Scientist: The target is a Type III secretion protein from Mesorhizobium, and the sequence here may be only one domain of it. Type III secretion systems are bacterial machines that deliver proteins into host cells. The binder is a small two-helix protein of 63 residues.

Target sequence: MIAQLRKLRQRREDHAREVVAAHQTKVGEARHNVEAASRMLAEHLRRAIDEQNAAVSGLTSRVVKATELHMAQSRYEASLTRAGQIQAQGEAAVLVQQQREVELAEAQHRHVQSRKALLKLETLAEQVEKRTAPRRAATAELLDDDEGRIPHAPHER

Starting binder sequence: SKESAEELAKALTGFMEATIEILKEMLKLADNGDFEEVSEAFEESMKEFPPKFKKLLKKYEEE

What does the site look like?

Colleague: It is mostly helical. One stretch of the target runs from S38 to T60, another from A66 to V94, and the loop residues V63, V64 and K65 lie between them. Much of the surface is nonpolar, with L41, L45, I49, V56, L59, L69 and L80, but Q52, N53, Y76 and Q87 offer hydrogen bonds, and R46 and E77 carry charge. Both binder helices lie against it. The structures and the binding outcomes are all computed estimates, and only experiments could confirm them.

Scientist: The first candidate carries three substitutions: I20A, F35Y and Y60V. I20, on helix 1, sits against the target's Q52, N53 and V56. F35, at the start of helix 2, nestles among A37, S38, L41, Q87, G90 and V94, and its backbone hydrogen-bonds Q87. Y60, near the end of helix 2, touches A66 and L69, and its side chain hydrogen-bonds the backbone of V64. How does it fare?

Colleague: It comes out far behind the working design in the prediction, so the start is kept. The model settles on no dependable pose, which leaves no new contacts to read. With three changes at once, the blame can't be assigned.

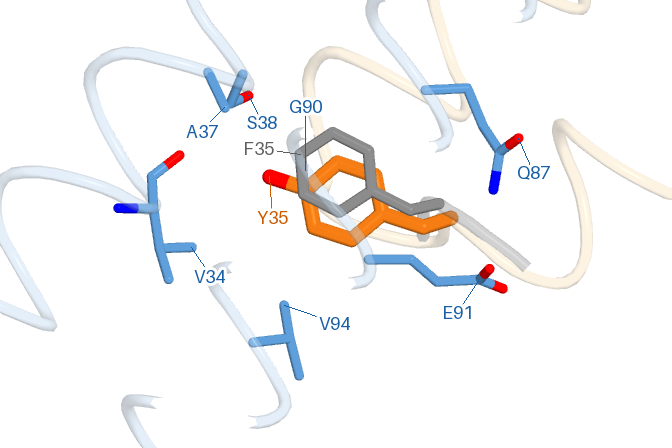
Substitution F35Y, laid onto the earlier design's pose, with target residues including A37, S38, Q87 and G90; the old side chain is gray, the new one orange and the target blue. Each close-up shows one of several predicted models, with close polar atoms joined by dashes; only those that persist from model to model count as bonds in the text.

Scientist: Next, M16T, A30Y and F35Q together. M16 rests on the target's L59. A30 touches L41, and its backbone hydrogen-bonds S38. F35 is as before.

Colleague: This candidate is predicted to impair binding badly, and the working design is unchanged. Again there is no reliable pose. Two of the substitutions swap a nonpolar side chain for a polar one and the third puts a bulky ring in place of a small alanine, but the group can't show which matters.

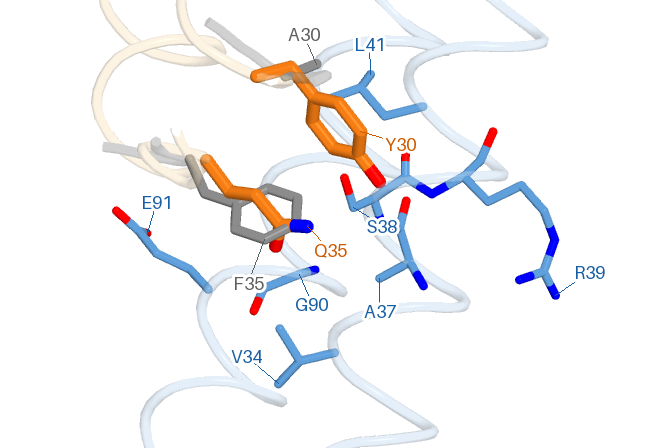
Substitutions F35Q and A30Y, laid onto the earlier design's pose, near target residues such as S38, L41 and G90.

Scientist: Then F35Y by itself, with F35 in the same surroundings.

Colleague: Alone, it still falls far behind, and the start stays. The pose is unreliable here too. The two side chains differ only by a hydroxyl, so a likely reason is that this polar group suits the largely nonpolar surroundings poorly. It also means F35Y could be enough to sink the first candidate, whatever the other two substitutions do.

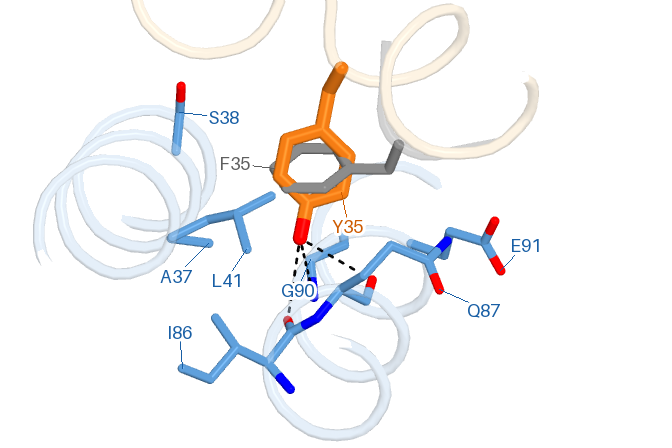
Substitution F35Y near target residues S38, L41, Q87 and G90.

Scientist: What about E61D? E61, near the end of helix 2, lies against the target's A66 and hydrogen-bonds H70.

Colleague: The prediction puts it level with the working design, which is not replaced. D61 keeps the hydrogen bond to H70 but loses the contact with A66. The acid is retained on a shorter side chain, and that seems to be enough here.

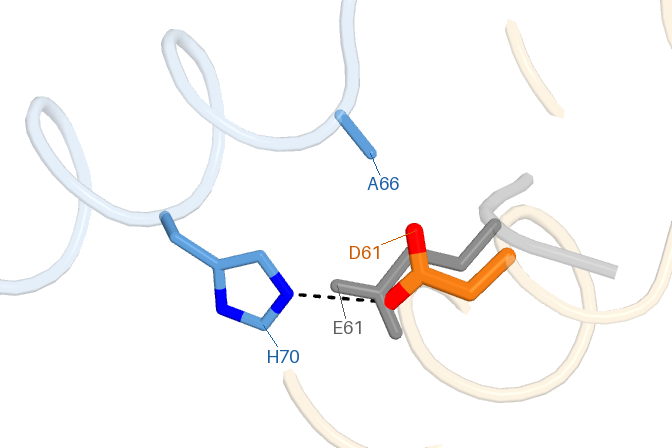
Substitution E61D with target residues A66 and H70.

Scientist: M46F is next. M46, in the middle of helix 2, sits on the target's L80.

Colleague: No real difference is predicted, so the start carries on. F46 still covers L80, and M16 picks up a contact with V56. One large nonpolar side chain probably does the job of another at this spot.

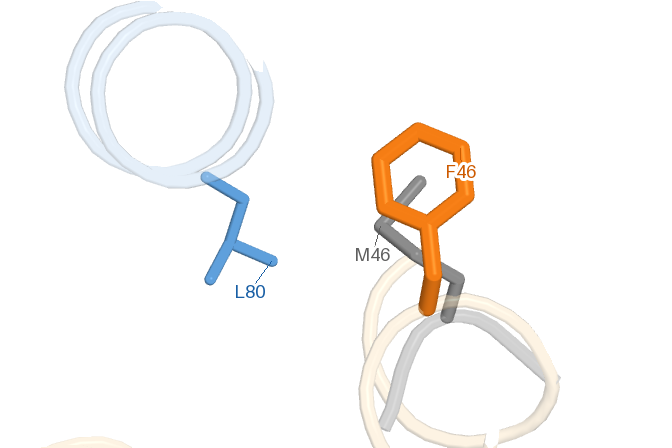
Substitution M46F against target residue L80.

Scientist: Now T19Q, L27H and F35L in one candidate. T19 hydrogen-bonds the target's Q52 and touches Y76. L27 lies against A42, L45, R46 and I49. F35 still has its wide set of neighbors and its backbone bond to Q87.

Colleague: This one comes out ahead in the prediction, and it becomes the working design. Q19 hydrogen-bonds both Q52 and Q73, perhaps because its side chain is longer, and still touches Y76. H27 keeps all of L27's neighbors. L35 keeps the backbone bond to Q87, but its side chain now meets only G90. Elsewhere, M16 adds A55 and V56 and A30 adds A42, while A30's backbone bond to S38 and D31's salt bridge with R46 disappear. The gain belongs to the trio, and no single member can claim it.

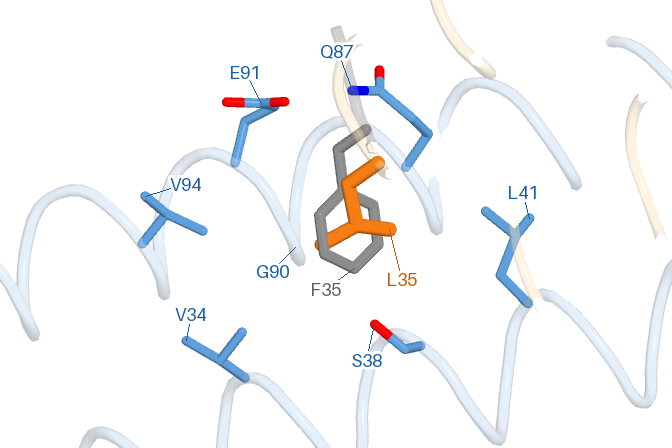
Substitution F35L near target residues S38, L41, Q87 and G90.

Scientist: From there, H27F. H27 sits against the target's A42, L45, R46 and I49.

Colleague: It scores about even, so H27 stays. F27 touches the same four residues, though I20 loses V56. Both side chains are aromatic rings, which may be why they are interchangeable here.

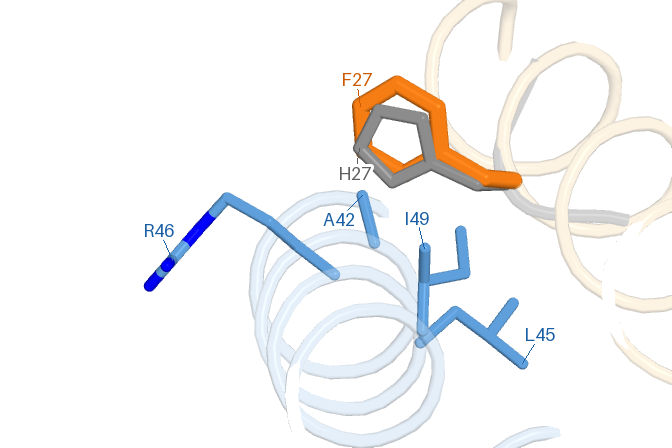
Substitution H27F with target residues A42, L45, R46 and I49.

Scientist: Another group: L23V, F42Y and L57Y. L23 covers the target's A48, I49 and Y76. F42 touches L80 and G84. L57 lies on A66, L69 and H70.

Colleague: Binding is predicted to be much weaker, and the working design holds. V23 loses A48 and Y76 but reaches L45 and L80. Y42 keeps its neighbors and its side chain adds a hydrogen bond to the backbone of L80. Y57 gives up L69. The hydrogen bonds from Q19 to Q52 and from E61 to H70 also vanish. The added bond evidently doesn't rescue the candidate, but which substitution does the harm is unclear.

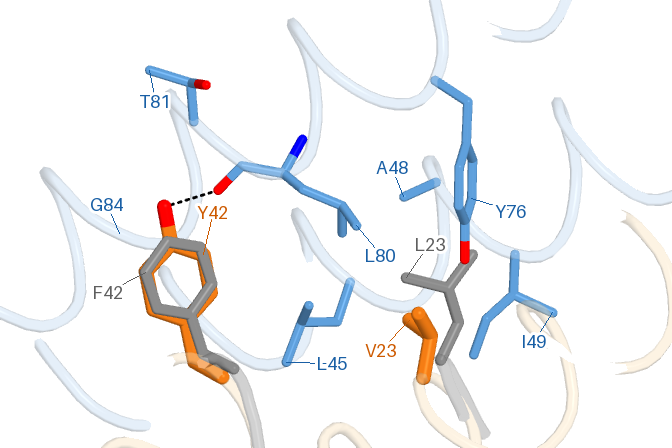
Substitutions L23V and F42Y among target residues L45, I49, Y76 and L80.

Scientist: M16T comes back, this time alone. M16 now touches the target's A55, V56 and L59.

Colleague: It lands far behind, so M16 remains. T16 reaches only V56. L12 and F53 both gain L69 and L23 gains Q52, but E61 loses its bond to H70. The likely cause is that threonine is smaller and more polar than methionine, and so covers this nonpolar patch poorly.

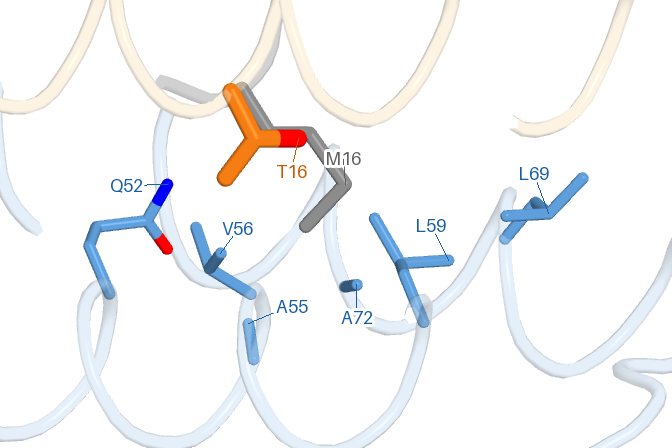
Substitution M16T near target residues A55, V56, L59 and A72.

Scientist: And M16N, at the same position with the same starting contacts?

Colleague: That is also predicted to impair binding by a wide margin, and M16 stays. N16 keeps only V56, and S45 loses its hydrogen bond to Y76. A polar amide probably suits this nonpolar patch no better than threonine does.

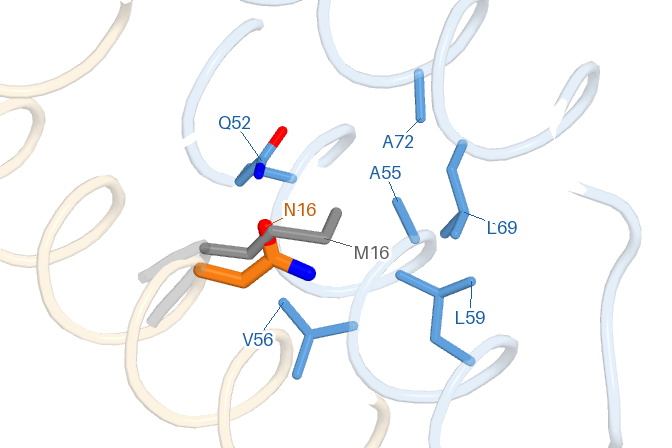
Substitution M16N near target residues A55, V56, L59 and A72.

Scientist: A30P, then. A30, near the end of helix 1, touches the target's L41 and A42.

Colleague: The candidate drops far behind, and A30 is kept. No trustworthy pose comes back. Proline fits poorly within a helix, so the damage may be to the binder's own shape more than to any one contact.

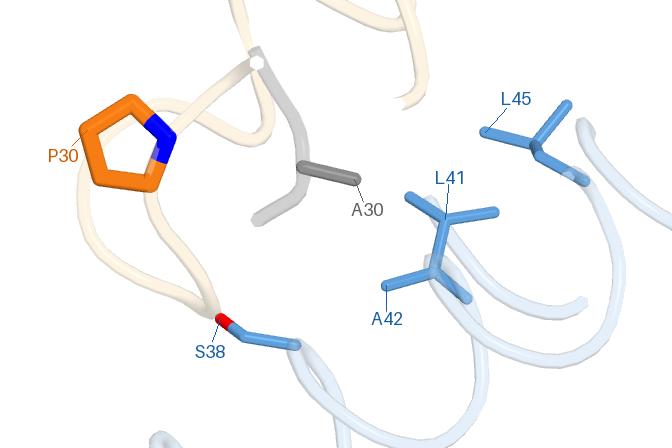
Substitution A30P, laid onto the earlier design's pose, with target residues S38, L41, A42 and L45.

Scientist: Next is E17W. E17, on helix 1, lies against the target's V56.

Colleague: The prediction hardly separates the two, and E17 stays. W17 also meets V56. L12 gains L69, while S45 loses its bond to Y76. For all its extra size, the tryptophan finds no new target residue to touch, which may be why it brings no benefit.

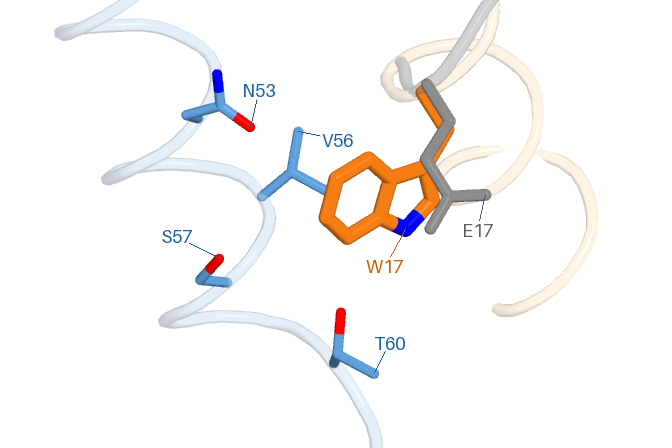
Substitution E17W near target residues N53, V56, S57 and T60.

Scientist: S39N follows. S39, on helix 2, touches the target's Q87.

Colleague: It ties with the working design, which is left alone. N39 makes the same contact with Q87. Swapping one small polar side chain for another appears to change little here.

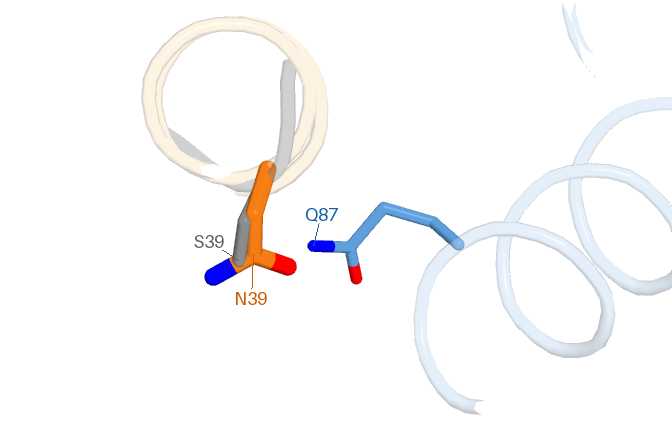
Substitution S39N at target residue Q87.

Scientist: How about E36K? The backbone of E36, early in helix 2, hydrogen-bonds the target's E91.

Colleague: Reversing the charge leaves the prediction about where it was, and E36 is retained. The bond to E91 persists. It comes from the binder's backbone, so it probably depends little on which side chain is there.

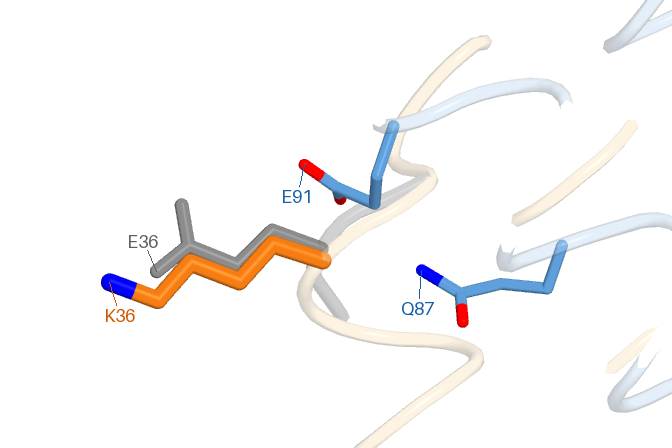
Substitution E36K near target residues Q87 and E91.

Scientist: A group again: Q19M, L35M and F53V. Q19 hydrogen-bonds the target's Q52 and Q73 and touches Y76. L35 meets G90, with its backbone bonded to Q87. F53, on helix 2, sits on Q73.

Colleague: This is predicted to be far worse, and nothing is carried forward. M19 keeps Y76 but has lost both hydrogen bonds, as a side chain without an amide would. M35 adds S38 and L41 yet loses the backbone bond to Q87. V53 still touches Q73, and L57 now does too. The three effects can't be separated.

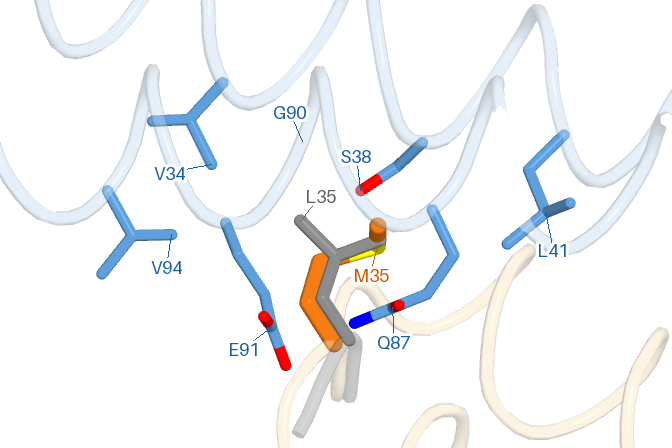
Substitution L35M near target residues S38, L41, Q87 and G90.

Scientist: I20E, L35W and Y60K come next. I20 lies on the target's Q52, N53 and V56. L35 is as just described. Y60 touches A66 and L69 and hydrogen-bonds the backbone of V64.

Colleague: The candidate trails by a large margin, so the working design stands. E20 makes only faint contact with I49 and N53. W35 spreads over A37, S38, L41, Q87, G90 and V94, but the backbone bond to Q87 is gone. K60 touches V64 and L69 without the hydrogen bond. Placing a charge at position 20 is a plausible culprit, though the grouping leaves that unproven.

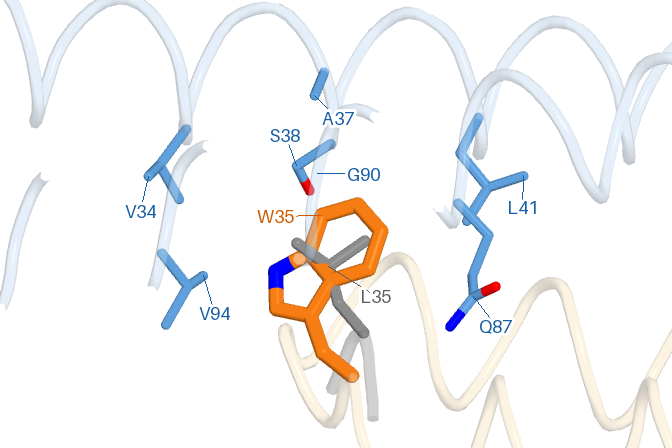
Substitution L35W among target residues A37, S38, L41, Q87, G90 and V94.

Scientist: Back to position 16 with M16F. M16 still touches the target's A55, V56 and L59.

Colleague: It is predicted to improve binding, and F16 joins the working design. F16 holds V56 and L59, gives up A55, and reaches A72 and Q73. F15 also gains Q73, L23 gains Q52 and F53 gains L69, while Q19 loses its bond to Q52 and E61 its bond to H70. A large nonpolar ring probably covers this patch more fully. That agrees with the poor showing of the smaller, polar T16 and N16.

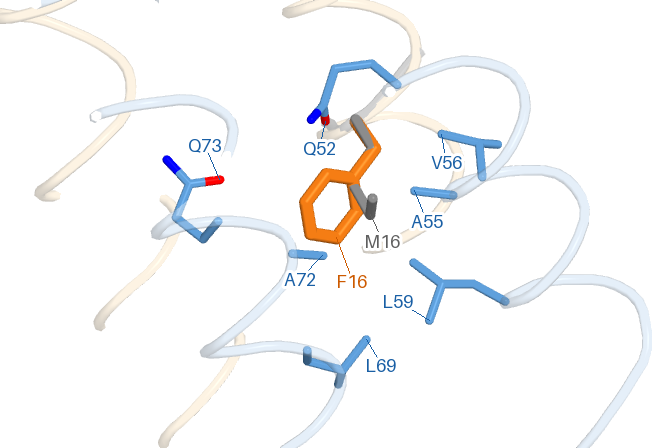
Substitution M16F near target residues V56, L59, A72 and Q73.

Scientist: Then L35R, S45R and F53Y together. L35 meets the target's G90, with its backbone bonded to Q87. S45 hydrogen-bonds Y76. F53 now touches L69, H70 and Q73.

Colleague: It comes out far behind, and the working design is unchanged. R35 hydrogen-bonds S38 and keeps the backbone bond to Q87, but leaves G90. R45 has no steady partner on the target, so the bond to Y76 is lost. Y53 gains hydrogen bonds to H70 and to the backbone of L69 and H70. V38 loses L41 and Q87, and A30 loses A42. New hydrogen bonds don't offset whatever goes wrong, and the contacts don't say which substitution is responsible.

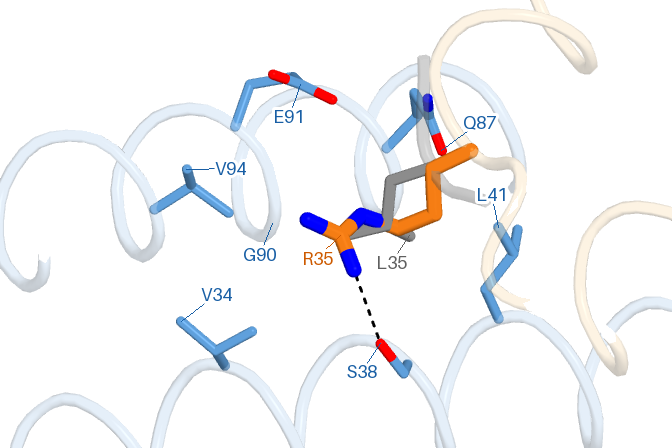
Substitution L35R near target residues S38, L41, Q87 and G90.

Scientist: Which design is best overall, then?

Colleague: The working design as it now stands, with M16F, T19Q, L27H and F35L. It is predicted to bind far better than the start.

Final binder sequence: SKESAEELAKALTGFFEAQIEILKEMHKLADNGDLEEVSEAFEESMKEFPPKFKKLLKKYEEE

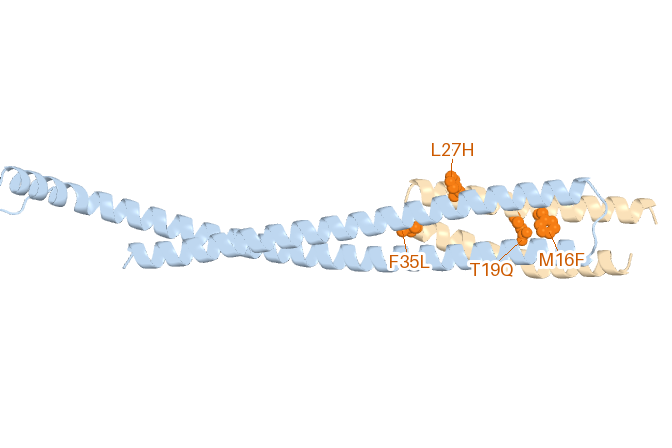
The whole final complex, with the target pale blue, the binder pale orange and the side chains that differ from the start shown as orange spheres.

Scientist: So what does this target want from a binder?

Colleague: The clearest lesson is at position 16. Facing the target's V56 and L59, the predictions favor a large nonpolar side chain: F over M, with T and N far behind, each tested alone.

Position 30 favors a small residue that suits a helix. Proline alone is very damaging, while tyrosine fails only in company. Position 27, beside A42, L45, R46 and I49, accepts H or F equally.

Position 35, near Q87 and G90, is sensitive but harder to read. Replacing F with Y is costly by itself. L arrives in a successful trio, so its own share is unknown, and Q, M, W and R appear only in failing groups. Keeping L is the cautious choice. Q at position 19, which can hydrogen-bond Q73, deserves similar caution, since it arrives with L35.

Elsewhere, the interface rests on nonpolar side chains: I20, L23 and M26 on helix 1, and F42, M46, F53 and L57 on helix 2. M46F shows that one large nonpolar group can replace another. Changes at 20, 23, 42, 53 and 57 occur only in losing groups, which is a reason for care, not proof. The same goes for S45 and Y60, which hydrogen-bond Y76 and the backbone of V64.

Positions 17, 36, 39 and 61 tolerate the substitutions tried, so they offer room for change but no predicted gain so far.

What to avoid, then, is a small polar residue at 16, proline at 30, and the assumption that more contacts mean better binding. W35 and Y53 both add contacts in candidates that fall far behind.